Stepwise mutation of a minibinder against a bacterial replication protein

The target, a bacterial replication protein or one domain of it: MENNKRVDTRSKTWNILVYPESALTNWKQKLVEEGIFFVCSPLHDKDHLETGELVKPHWHVLLCFTSNKTYQQALEVSQMINGTIPERAKSTGGSIRYMIHIDSPDKYQYKKSDIEVYGNIDIEQYFRISSTDRYELVREMITFI

The starting minibinder, 94 residues long: QLLKELKGKPSPRMAELLKRAGIIDDDIDDDDLEQTARAYAIKNDDGRDGILLINDFFREDGEQLARLRAYLYKDEDDDDVLVLSALEITVYPN

Computed backbone of the complex, before any changes:
């Protein structure tokens, strides 16, 4: 029995980039007025490629819908504010943690306090990993291998 | 030096822990998760022998979701005991 399951492309969370040079004026307020919850990174104006070149300033924005949305629905929201092509978040916590590069020590480290939250979204849970959870994760790693 | 490599489904407990810690989303179907686990022989800067465990987690389509790196070194007083020195967690956005 080896039937492939159809991959669900819908998600509650979608990543986009917003560039200051092309963003709709007052784009954050526009999203608020449309009832869209989102999390916005600090302005990434200190990122470098591995080649040393400066990356164009941008915000990482995580659109946080109350129900699963299709790619096209997320695209319509991004286009409203002149954002980029949306990508389904592989991990909500990973997307939020990446906003400050907490898991990427080779990159510039932005401040957690500069993350902006618009809507009823608890981001603190994504920055806590208890000592118990850490030991349990390692126990499972050892058990599997 | 690579000592061992194993591929398979994460246990239900591992999937639960990853979700609870926010490493992967709660709504990911456990059946869609895959992992590759590797163990490497390592030495720390003091020359103490240890093992590096690396578990990579993927969605069924091959996209990587997370990596866990656990550094275990022999105890100072008992060479038969390994002590966790660090757990590094990498979470991959798109």
């Amino acid at each position: 029995m080896e039937n492939n399951k159809r991959v669900d492309t819908r998600s509650k969370t979608w990543n986009i980039l917003v560039y200051p040079e092309s963003a709709l004026t007052n784009w954050k307020q526009k999203l608020v007025e449309e009832g869209i919850f989102f999390v916005c990174s600090p302005l990434h104006d200190k990122d470098h490629l591995e080649t040393g070149e400066l990356v164009k300033p941008h915000w990482h924005v995580l659109l946080c819908f109350t129900s699963n949305k299709t790619y096209q629905q997320a695209l319509e929201v991004s286009q409203m504010i002149n954002g980029t092509i949306p990508e389904r978040a592989k991990s909500t916590g990973g997307s939020i943690r990446y906003m400050i590069h907490i898991d990427s020590p080779d990159k510039y480290q932005y401040k957690k306090s500069d993350i902006e939250v618009y809507g009823n979204i608890d981001i603190e849970q994504y920055f806590r990993i208890s000592s118990t959870d850490r030991y349990e994760l390692v126990r499972e790693m050892i058990t599997f291998i | 030096q690579l000592l061992k490599e194993l591929k398979g489904k994460p246990s239900p407990r591992m999937a639960e822990l990853l979700k609870r810690a926010g490493i992967i989303d709660d709504d990911i179907d456990d059946d869609d998760l895959e992992q590759t686990a590797r163990a490497y022989a390592i030495k720390n800067d003091d020359g103490r022998d240890g093992i590096l465990l690396i578990n990579d987690f993927f969605r069924e389509d091959g996209e990587q979701l997370a990596r866990l790196r656990a550094y275990l070194y022999k105890d100072e007083d008992d060479d038969d005991v390994l002590v966790l020195s660090a757990l590094e967690i990498t979470v991959y956005p798109n």

The site was mostly helical. Near the end of the target chain, Leu137, Val138, Met141, Ile142, Phe144 and Ile145 formed a hydrophobic surface, accompanied by the acidic Asp133, Glu136 and Glu140 and the basic Arg134. The binder met this region with its first helix and several strands, while its loops and fifth strand reached a second stretch of the target, from Lys90 to Tyr98.

All structures and binding effects described here were computed, not measured. Each round was built on and compared with the working design, meaning the best design up to that point.

Round 1. Asparagine was put in place of Arg48, a residue of the binder's third strand that had no lasting contact with the target. The variant ranked about level with the working design and was not kept. Asn48 also stayed clear of the target, which probably explains why the loss of a positive charge mattered so little.

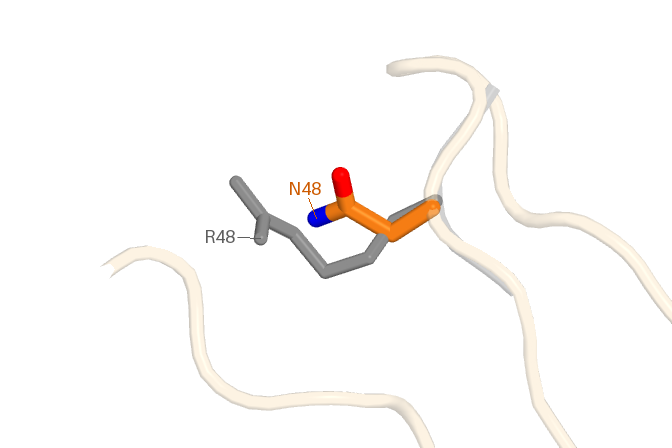
Asparagine (orange) in place of binder Arg48 (gray), with the old binder laid onto the new pose and no target residue (blue where drawn) near enough to appear. Throughout, dashed lines are the polar contacts of just the one model drawn; the text goes by what most predictions agree on, which may be fewer bonds.

Round 2. Glutamine went in place of Arg59, a binder loop residue that grazed target Lys90. The mutation was predicted to be harmless but no help, and the working design stood. Gln59 made no persistent contact. Removing a positive charge near a lysine might relieve repulsion, but any relief here was apparently too small to matter.

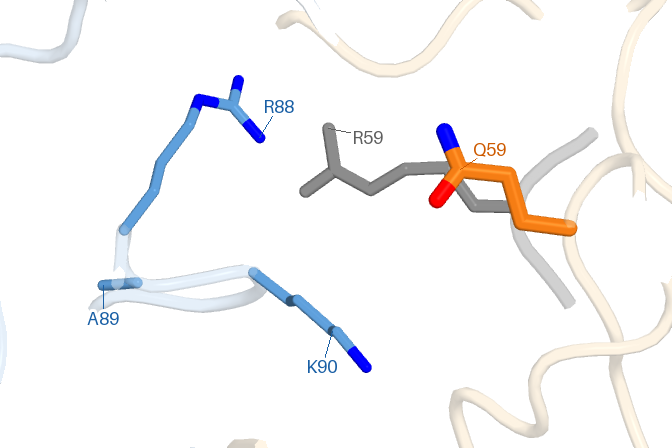
Glutamine in place of binder Arg59, with target Arg88, Ala89 and Lys90.

Round 3. The binder received tyrosine in place of Ala21, proline in place of Leu53 and glycine in place of Gln64. Ala21, in the first helix, had brushed target Gln125 and Ile129; Leu53, in the third strand, had rested on target Met141 and Ile142; and Gln64, in a loop, had no regular partner. This variant ranked worse and was discarded. It could not be placed reliably on the target, so its contacts were unknown. Proline lacks the backbone amide hydrogen used in strand pairing, tyrosine needs far more room than alanine, and glycine loosens a loop, so any of the three could have contributed.

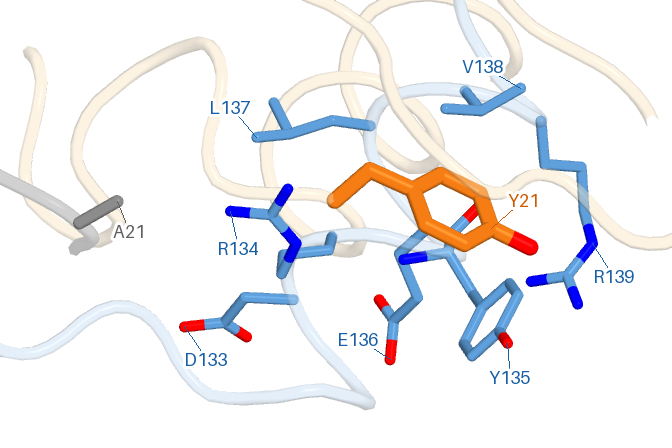
Tyrosine in place of binder Ala21, with the variant laid onto the earlier design's pose beside target Asp133 through Arg139.

Round 4. Lysine was tried in place of Arg20, which reached from the binder's first helix to form salt bridges with target Asp133 and Glu136. Predicted binding was about the same, and arginine stayed. Lys20 lay against Asp133 and paired with it alone, and the hydrogen bond from the backbone of binder Leu87 to target Arg134 disappeared. Arginine's broad guanidinium group spans neighboring carboxylates more easily, but a simple positive charge seemed sufficient.

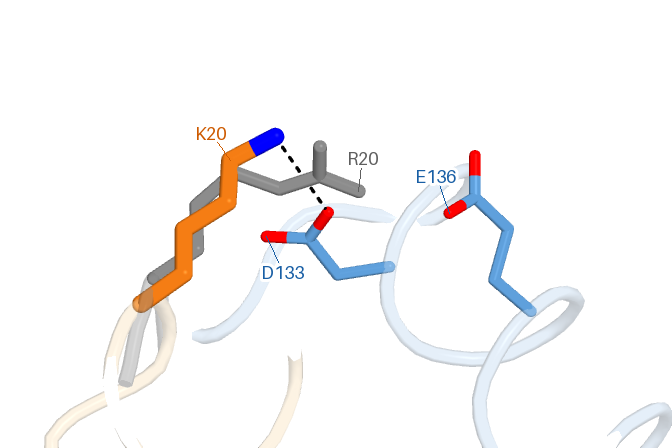
Lysine in place of binder Arg20, with target Asp133 and Glu136.

Round 5. The binder's loops took alanine in place of Ile28, glutamate in place of Arg59 and methionine in place of Gln64. Of the old residues, only Arg59 had reached the target, lightly touching Lys90. The combination scored far below the working design and was dropped. No dependable model of the complex emerged, and the old contacts did not explain so large a loss. A change in the binder's own loop structure was possible, but no single mutation could be blamed.

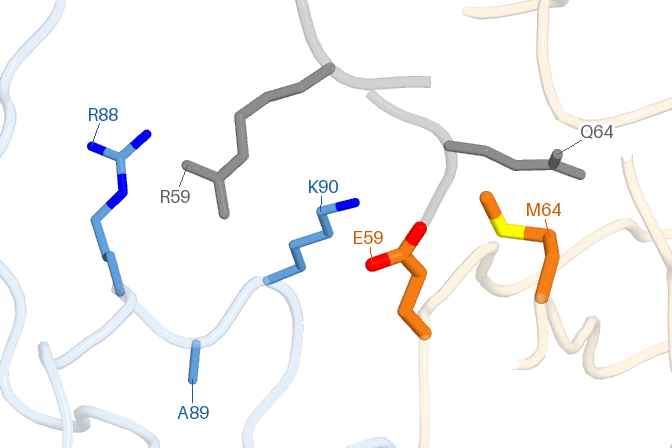
Glutamate in place of binder Arg59 and methionine in place of Gln64, with the variant laid onto the earlier design's pose near target Arg88, Ala89 and Lys90.

Round 6. Glutamine was set in place of Leu87 in the binder's fifth strand. The leucine had lain against target Arg134, Leu137 and Val138, with its backbone hydrogen-bonded to Arg134. The modelled interaction hardly changed in strength, and the mutation was not adopted. Gln87 left the two hydrophobic residues but stayed against Arg134, hydrogen-bonding to its side chain and backbone, while binder Ile23 met target Ile129. These gains may have offset the lost packing.

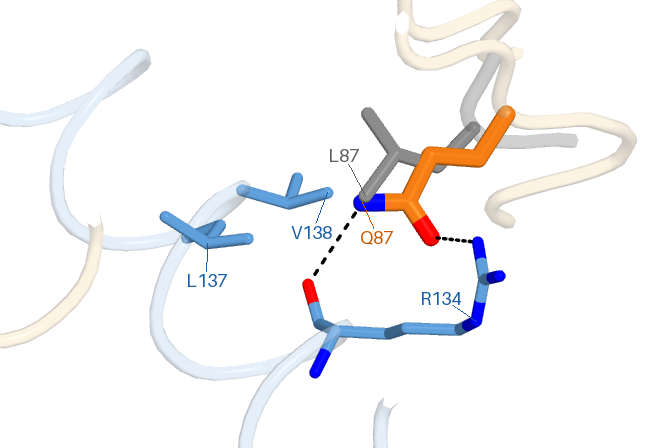
Glutamine in place of binder Leu87, with the old binder laid onto the new pose beside target Arg134, Leu137 and Val138.

Round 7. Asparagine went in place of Asp25, a binder loop residue that leaned on target Ser91 and Thr92 and hydrogen-bonded to the backbone of Thr92. The variant scored alongside the working design, which was retained. Asn25 formed a wider hydrogen-bond network involving target Thr13, Ala89, Lys90 and Thr92, and the backbones of binder Gly22 and Gln64 bonded to target Ser91 and Lys90, respectively. Such bonds often just replace bonds to water, which may be why they brought no predicted gain.

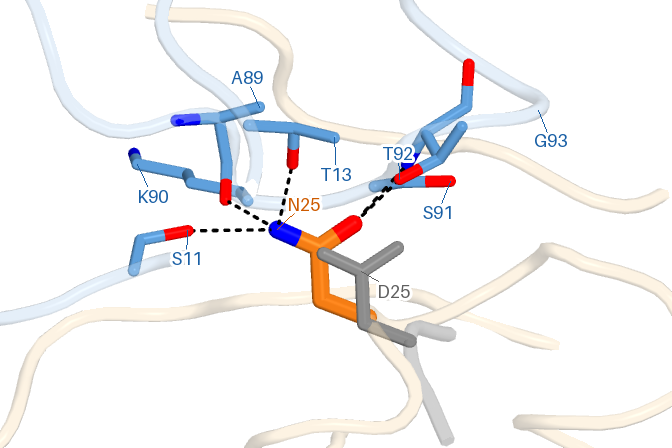
Asparagine in place of binder Asp25, with target Ser11, Thr13 and Ala89 through Gly93.

Round 8. Alanine was put in place of the same Asp25, removing the binder's carboxylate from beside target Ser91 and Thr92. This too was predicted to be harmless, and the working design did not change. Ala25 had no lasting contact with the target. Since neither adding nor removing contacts moved the ranking, this side chain probably contributed little.

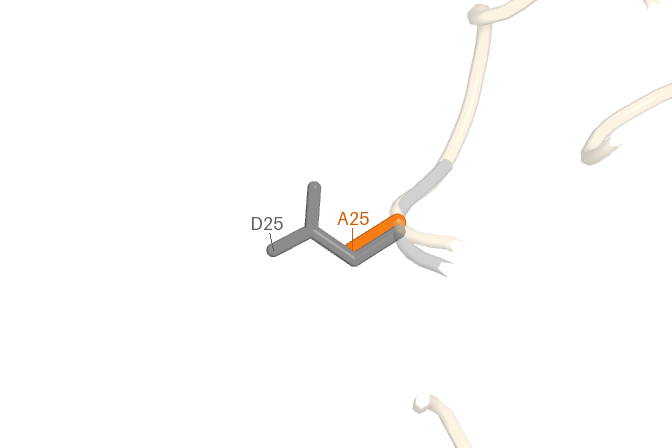
Alanine in place of binder Asp25, with the old binder laid onto the new pose and no target residue close enough to draw.

Round 9. The binder took serine in place of Leu72, aspartate in place of Tyr92 and tyrosine in place of Pro93. Leu72, in the fourth strand, had skimmed target Ile142; Tyr92, in the fifth, had no regular partner; and Pro93, in the terminal loop, had sat against target Tyr98. The set ranked neither better nor worse and was left behind. Ser72 lost touch with the target, Asp92 formed a salt bridge with target Lys90, and Tyr93 lay against target Ser95 and Tyr98 while hydrogen-bonding to His60. Binder Asp61 also met target Val7, but binder Glu63 gave up its bridge to Lys90 and binder Ala70 left target Val138. Lys90 had in effect changed partners, and gains and losses may have cancelled.

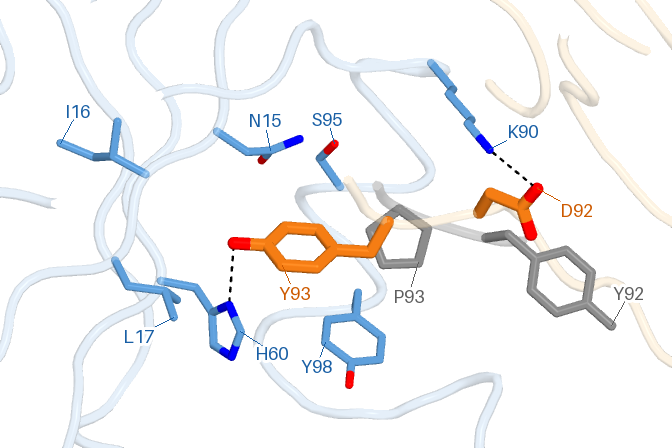
Tyrosine in place of binder Pro93 and aspartate in place of Tyr92, with target residues including His60, Lys90, Ser95 and Tyr98.

Round 10. This round combined alanine in place of Met14, threonine in place of Ile54 and leucine in place of Pro93. From the binder's first helix, Met14 had covered target Glu140 and Met141. Ile54, in the third strand, had just reached Met141, and Pro93 had touched target Tyr98. The variant was predicted to bind worse and was set aside. Its position on the target was too uncertain to assign contacts. Shortening Met14 plausibly uncovered hydrophobic surface, although the other mutations could equally have been responsible.

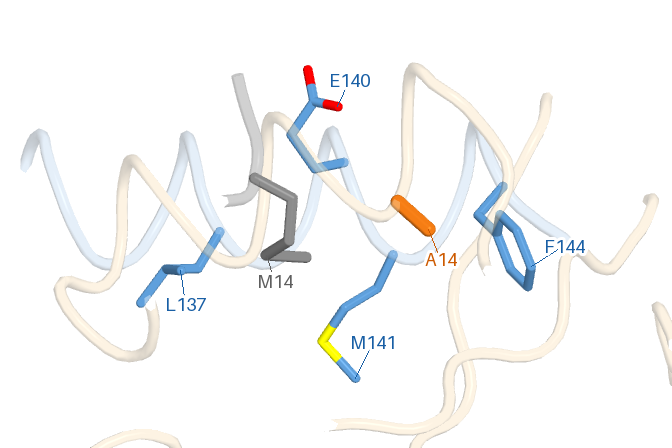
Alanine in place of binder Met14, with the variant laid onto the earlier design's pose beside target Leu137, Glu140, Met141 and Phe144.

Round 11. Methionine went in place of Leu6 in the binder's first strand, with glutamate in place of Leu84 and leucine in place of Ile89 in the fifth. Leu6 had contacted target Phe144, Leu84 target Tyr135 and Val138, and Ile89 target Ile129. The variant ranked better and became the working design. Met6 reached both Phe144 and Ile145 of the target, and Glu84 formed a salt bridge with target Arg134. Leu89 kept Ile129 and added target Arg97, through packing and a hydrogen bond from its own backbone. Elsewhere, binder Leu53 and Leu72 settled against target Ile145 and Ile142, respectively, and the backbone of binder Val91 bonded to target Asp103. Binder Ala70 left Val138, and binder Leu87 lost its backbone bond to Arg134. Wider hydrophobic coverage and a complementary charge likely helped, though the credit could not be divided among the mutations.

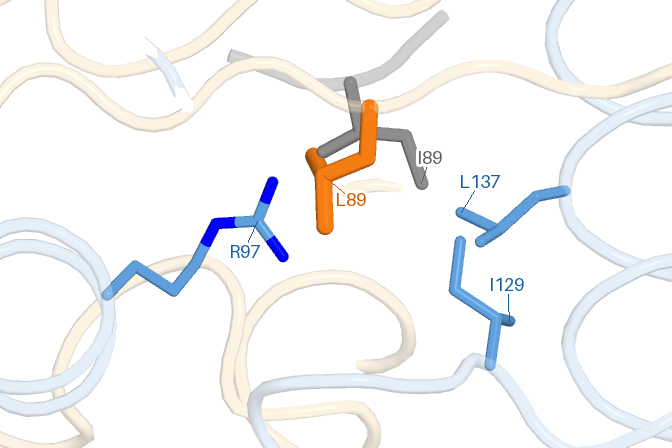
Leucine in place of binder Ile89, with target Arg97, Ile129 and Leu137.

Round 12. Aspartate was tried in place of binder Arg59, which in the new working design had no persistent target contact. The modelled interaction got stronger, and the mutation was carried forward. Asp59 formed a salt bridge with target Lys90. Because neutral glutamine had made no difference in round 2, the benefit probably came from gaining an attraction more than from removing a repulsion. Glutamate here had belonged to the far lower-ranked variant of round 5, but that longer side chain came with two other mutations and an earlier design.

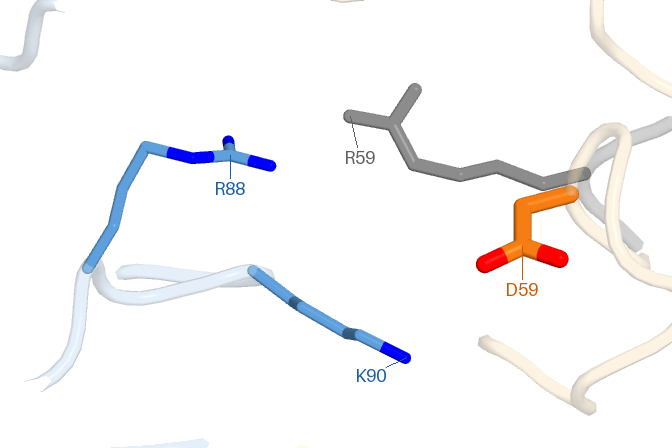
Aspartate in place of binder Arg59, with target Arg88 and Lys90.

Round 13. Aspartate went in place of Glu63, a binder loop residue also salt-bridged to target Lys90. The ranking was essentially unchanged, so glutamate remained. Asp63 preserved the bridge, suggesting that the loop could present either length of acidic side chain to the flexible lysine.

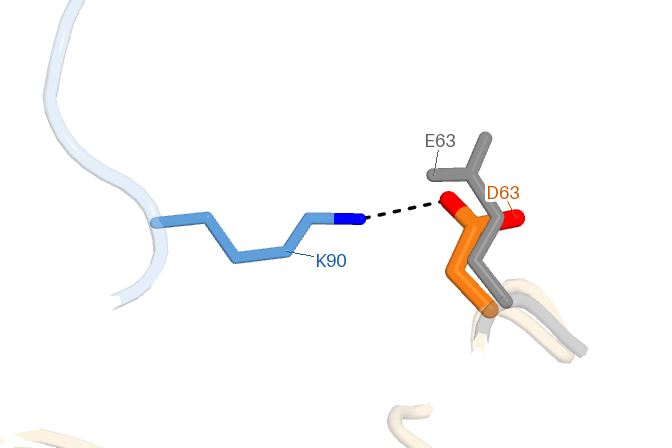
Aspartate in place of binder Glu63, with target Lys90.

Round 14. Proline was put in place of Asp30, a binder loop residue with no regular partner on the target. This variant scored far above the working design and replaced it. Pro30 had no such partner either, so direct contacts did not explain the gain. Proline restricts the backbone and may have steadied the loop in a useful shape, or removing a charge from a run of aspartates may have eased repulsion within the binder.

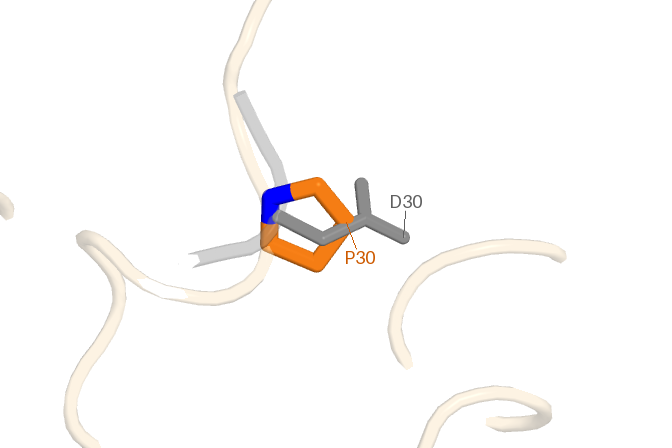
Proline in place of binder Asp30, with no target residue close enough to draw.

Round 15. The binder received leucine in place of Gln35, tryptophan in place of Ala86 and leucine in place of Pro93. Gln35, in the second strand, had rested on target Phe144 and Pro93 on target Tyr98, while Ala86, in the fifth strand, had made no lasting contact. The variant was predicted to bind far worse and was rejected. Leu35 still met Phe144, Leu93 touched target Gly94 and Tyr98, and Trp86 stayed off the target. The backbone of binder Gly22 gained a bond to target Ser91. Along the binder's first helix, Met14 traded target Met141 for Leu137, Leu17 traded target Glu140 for Asp133, and Arg20 lost its bridge to target Glu136. The helix appeared to have slipped, perhaps because of the bulky tryptophan, although leucine at position 93 had also been present in round 10.

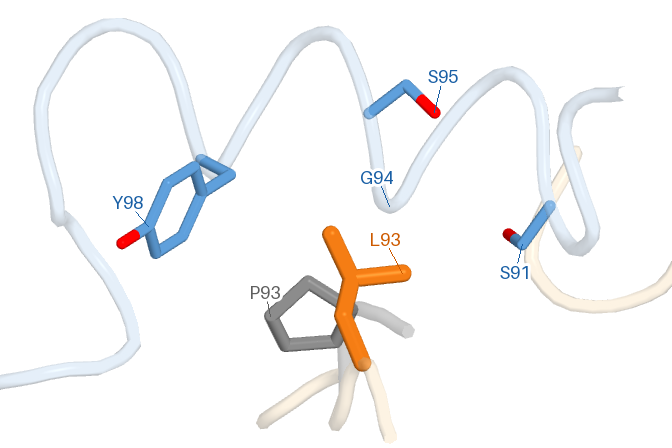
Leucine in place of binder Pro93, with target Ser91, Gly94, Ser95 and Tyr98.

Round 16. Valine was set in place of Ala21, the binder helix residue that now lay against target Asp133. The mutation was predicted to be harmful, and alanine was kept. Val21 still touched Asp133, and the backbone of binder Ile23 bonded to target Ser91. However, binder Met14 again moved from target Met141 to Leu137, binder Leu17 left target Glu140, and binder Leu87 left target Ile129. Valine is larger than alanine and less suited to a helix, and it probably nudged this one out of position. A need for a small residue would also fit round 3, which included tyrosine here.

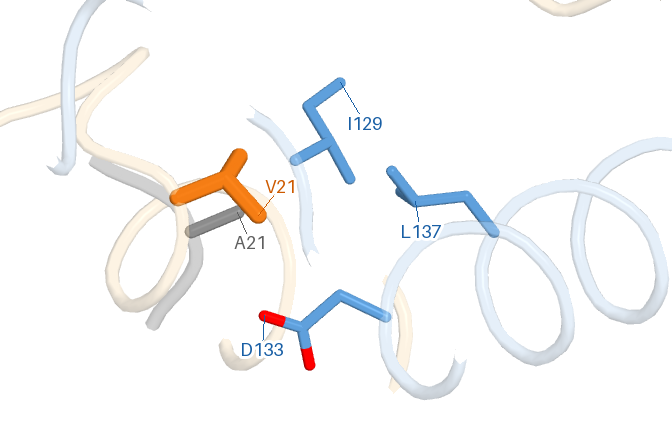
Valine in place of binder Ala21, with target Ile129, Asp133 and Leu137.

Round 17. The binder took glutamine in place of Met6, threonine in place of Ile54 and isoleucine in place of Leu89. Met6 had covered target Phe144 and Ile145, Ile54 had no persistent contact, and Leu89 had lain against target Arg97 and Ile129. The modelled interaction got far weaker, and the working design stood. Gln6 reached only Phe144, Thr54 grazed target Met141, and Ile89 kept Ile129 and the backbone bond to Arg97 but no longer packed against that arginine. Binder Ala21 also left target Asp133, and binder Leu87 left Ile129. Undoing packing gained in round 11 was a likely cause, although Thr54, shared with round 10, may have contributed.

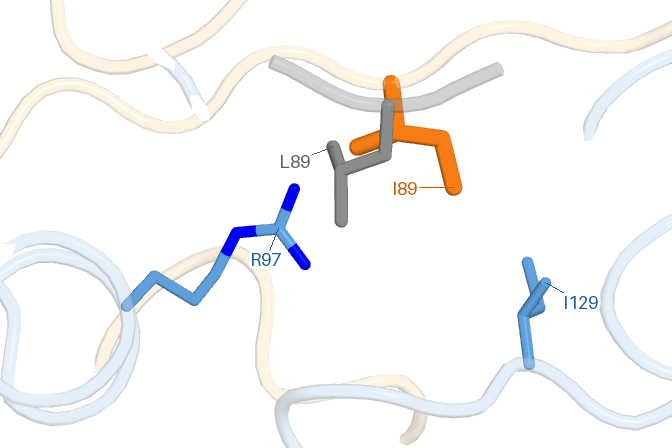
Isoleucine in place of binder Leu89, with target Arg97 and Ile129.

The best design was the one from round 14. It carried methionine in place of Leu6, proline in place of Asp30, aspartate in place of Arg59, glutamate in place of Leu84 and leucine in place of Ile89. It ranked far better than the starting design, and its interface was predicted with confidence.

Its sequence: QLLKEMKGKPSPRMAELLKRAGIIDDDIDPDDLEQTARAYAIKNDDGRDGILLINDFFDEDGEQLARLRAYLYKDEDDDDVLVESALELTVYPN

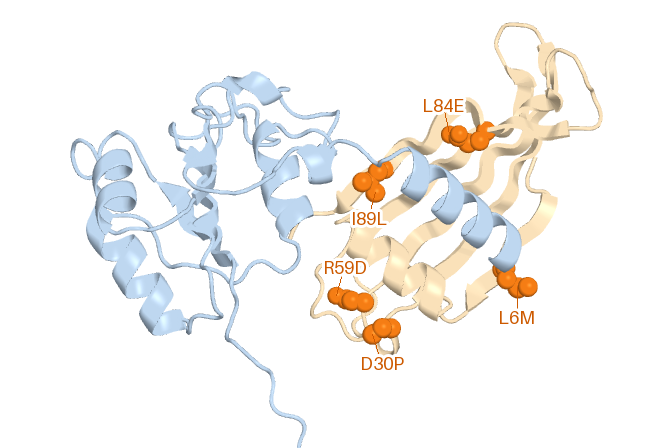
The whole final complex, with the target pale blue, the binder pale orange and the side chains that differ from the start shown as orange spheres.

The predictions favored a binder that covered the target's hydrophobic surface from Leu137 to Ile145 with mostly nonpolar side chains: Met6, Met14, Leu17, Ala37, Leu53, Leu68, Ala70, Leu72 and Leu87, the last of which could also be glutamine. Binder Leu89 extended this packing to target Arg97 and Ile129. Around it they favored complementary charges, with binder Arg13 and a basic residue at position 20 facing the target's Asp133 and Glu136 patch, binder Glu84 facing target Arg134, and binder Asp59 and either acid at position 63 facing target Lys90. Asp59 and the loop residue Pro30 were each predicted to be helpful alone, whereas Met6, Glu84 and Leu89 were supported only as a group.

The predictions also favored keeping binder position 21 small, and they gave no reward for extra hydrogen bonds around position 25. They went against variants that drew binder Met14 away from target Met141. On the less certain evidence of combined mutations, they argued for avoiding proline at strand position 53, alanine at 14, glutamine at 6, threonine at 54, tryptophan at 86 and leucine at 93 of the binder.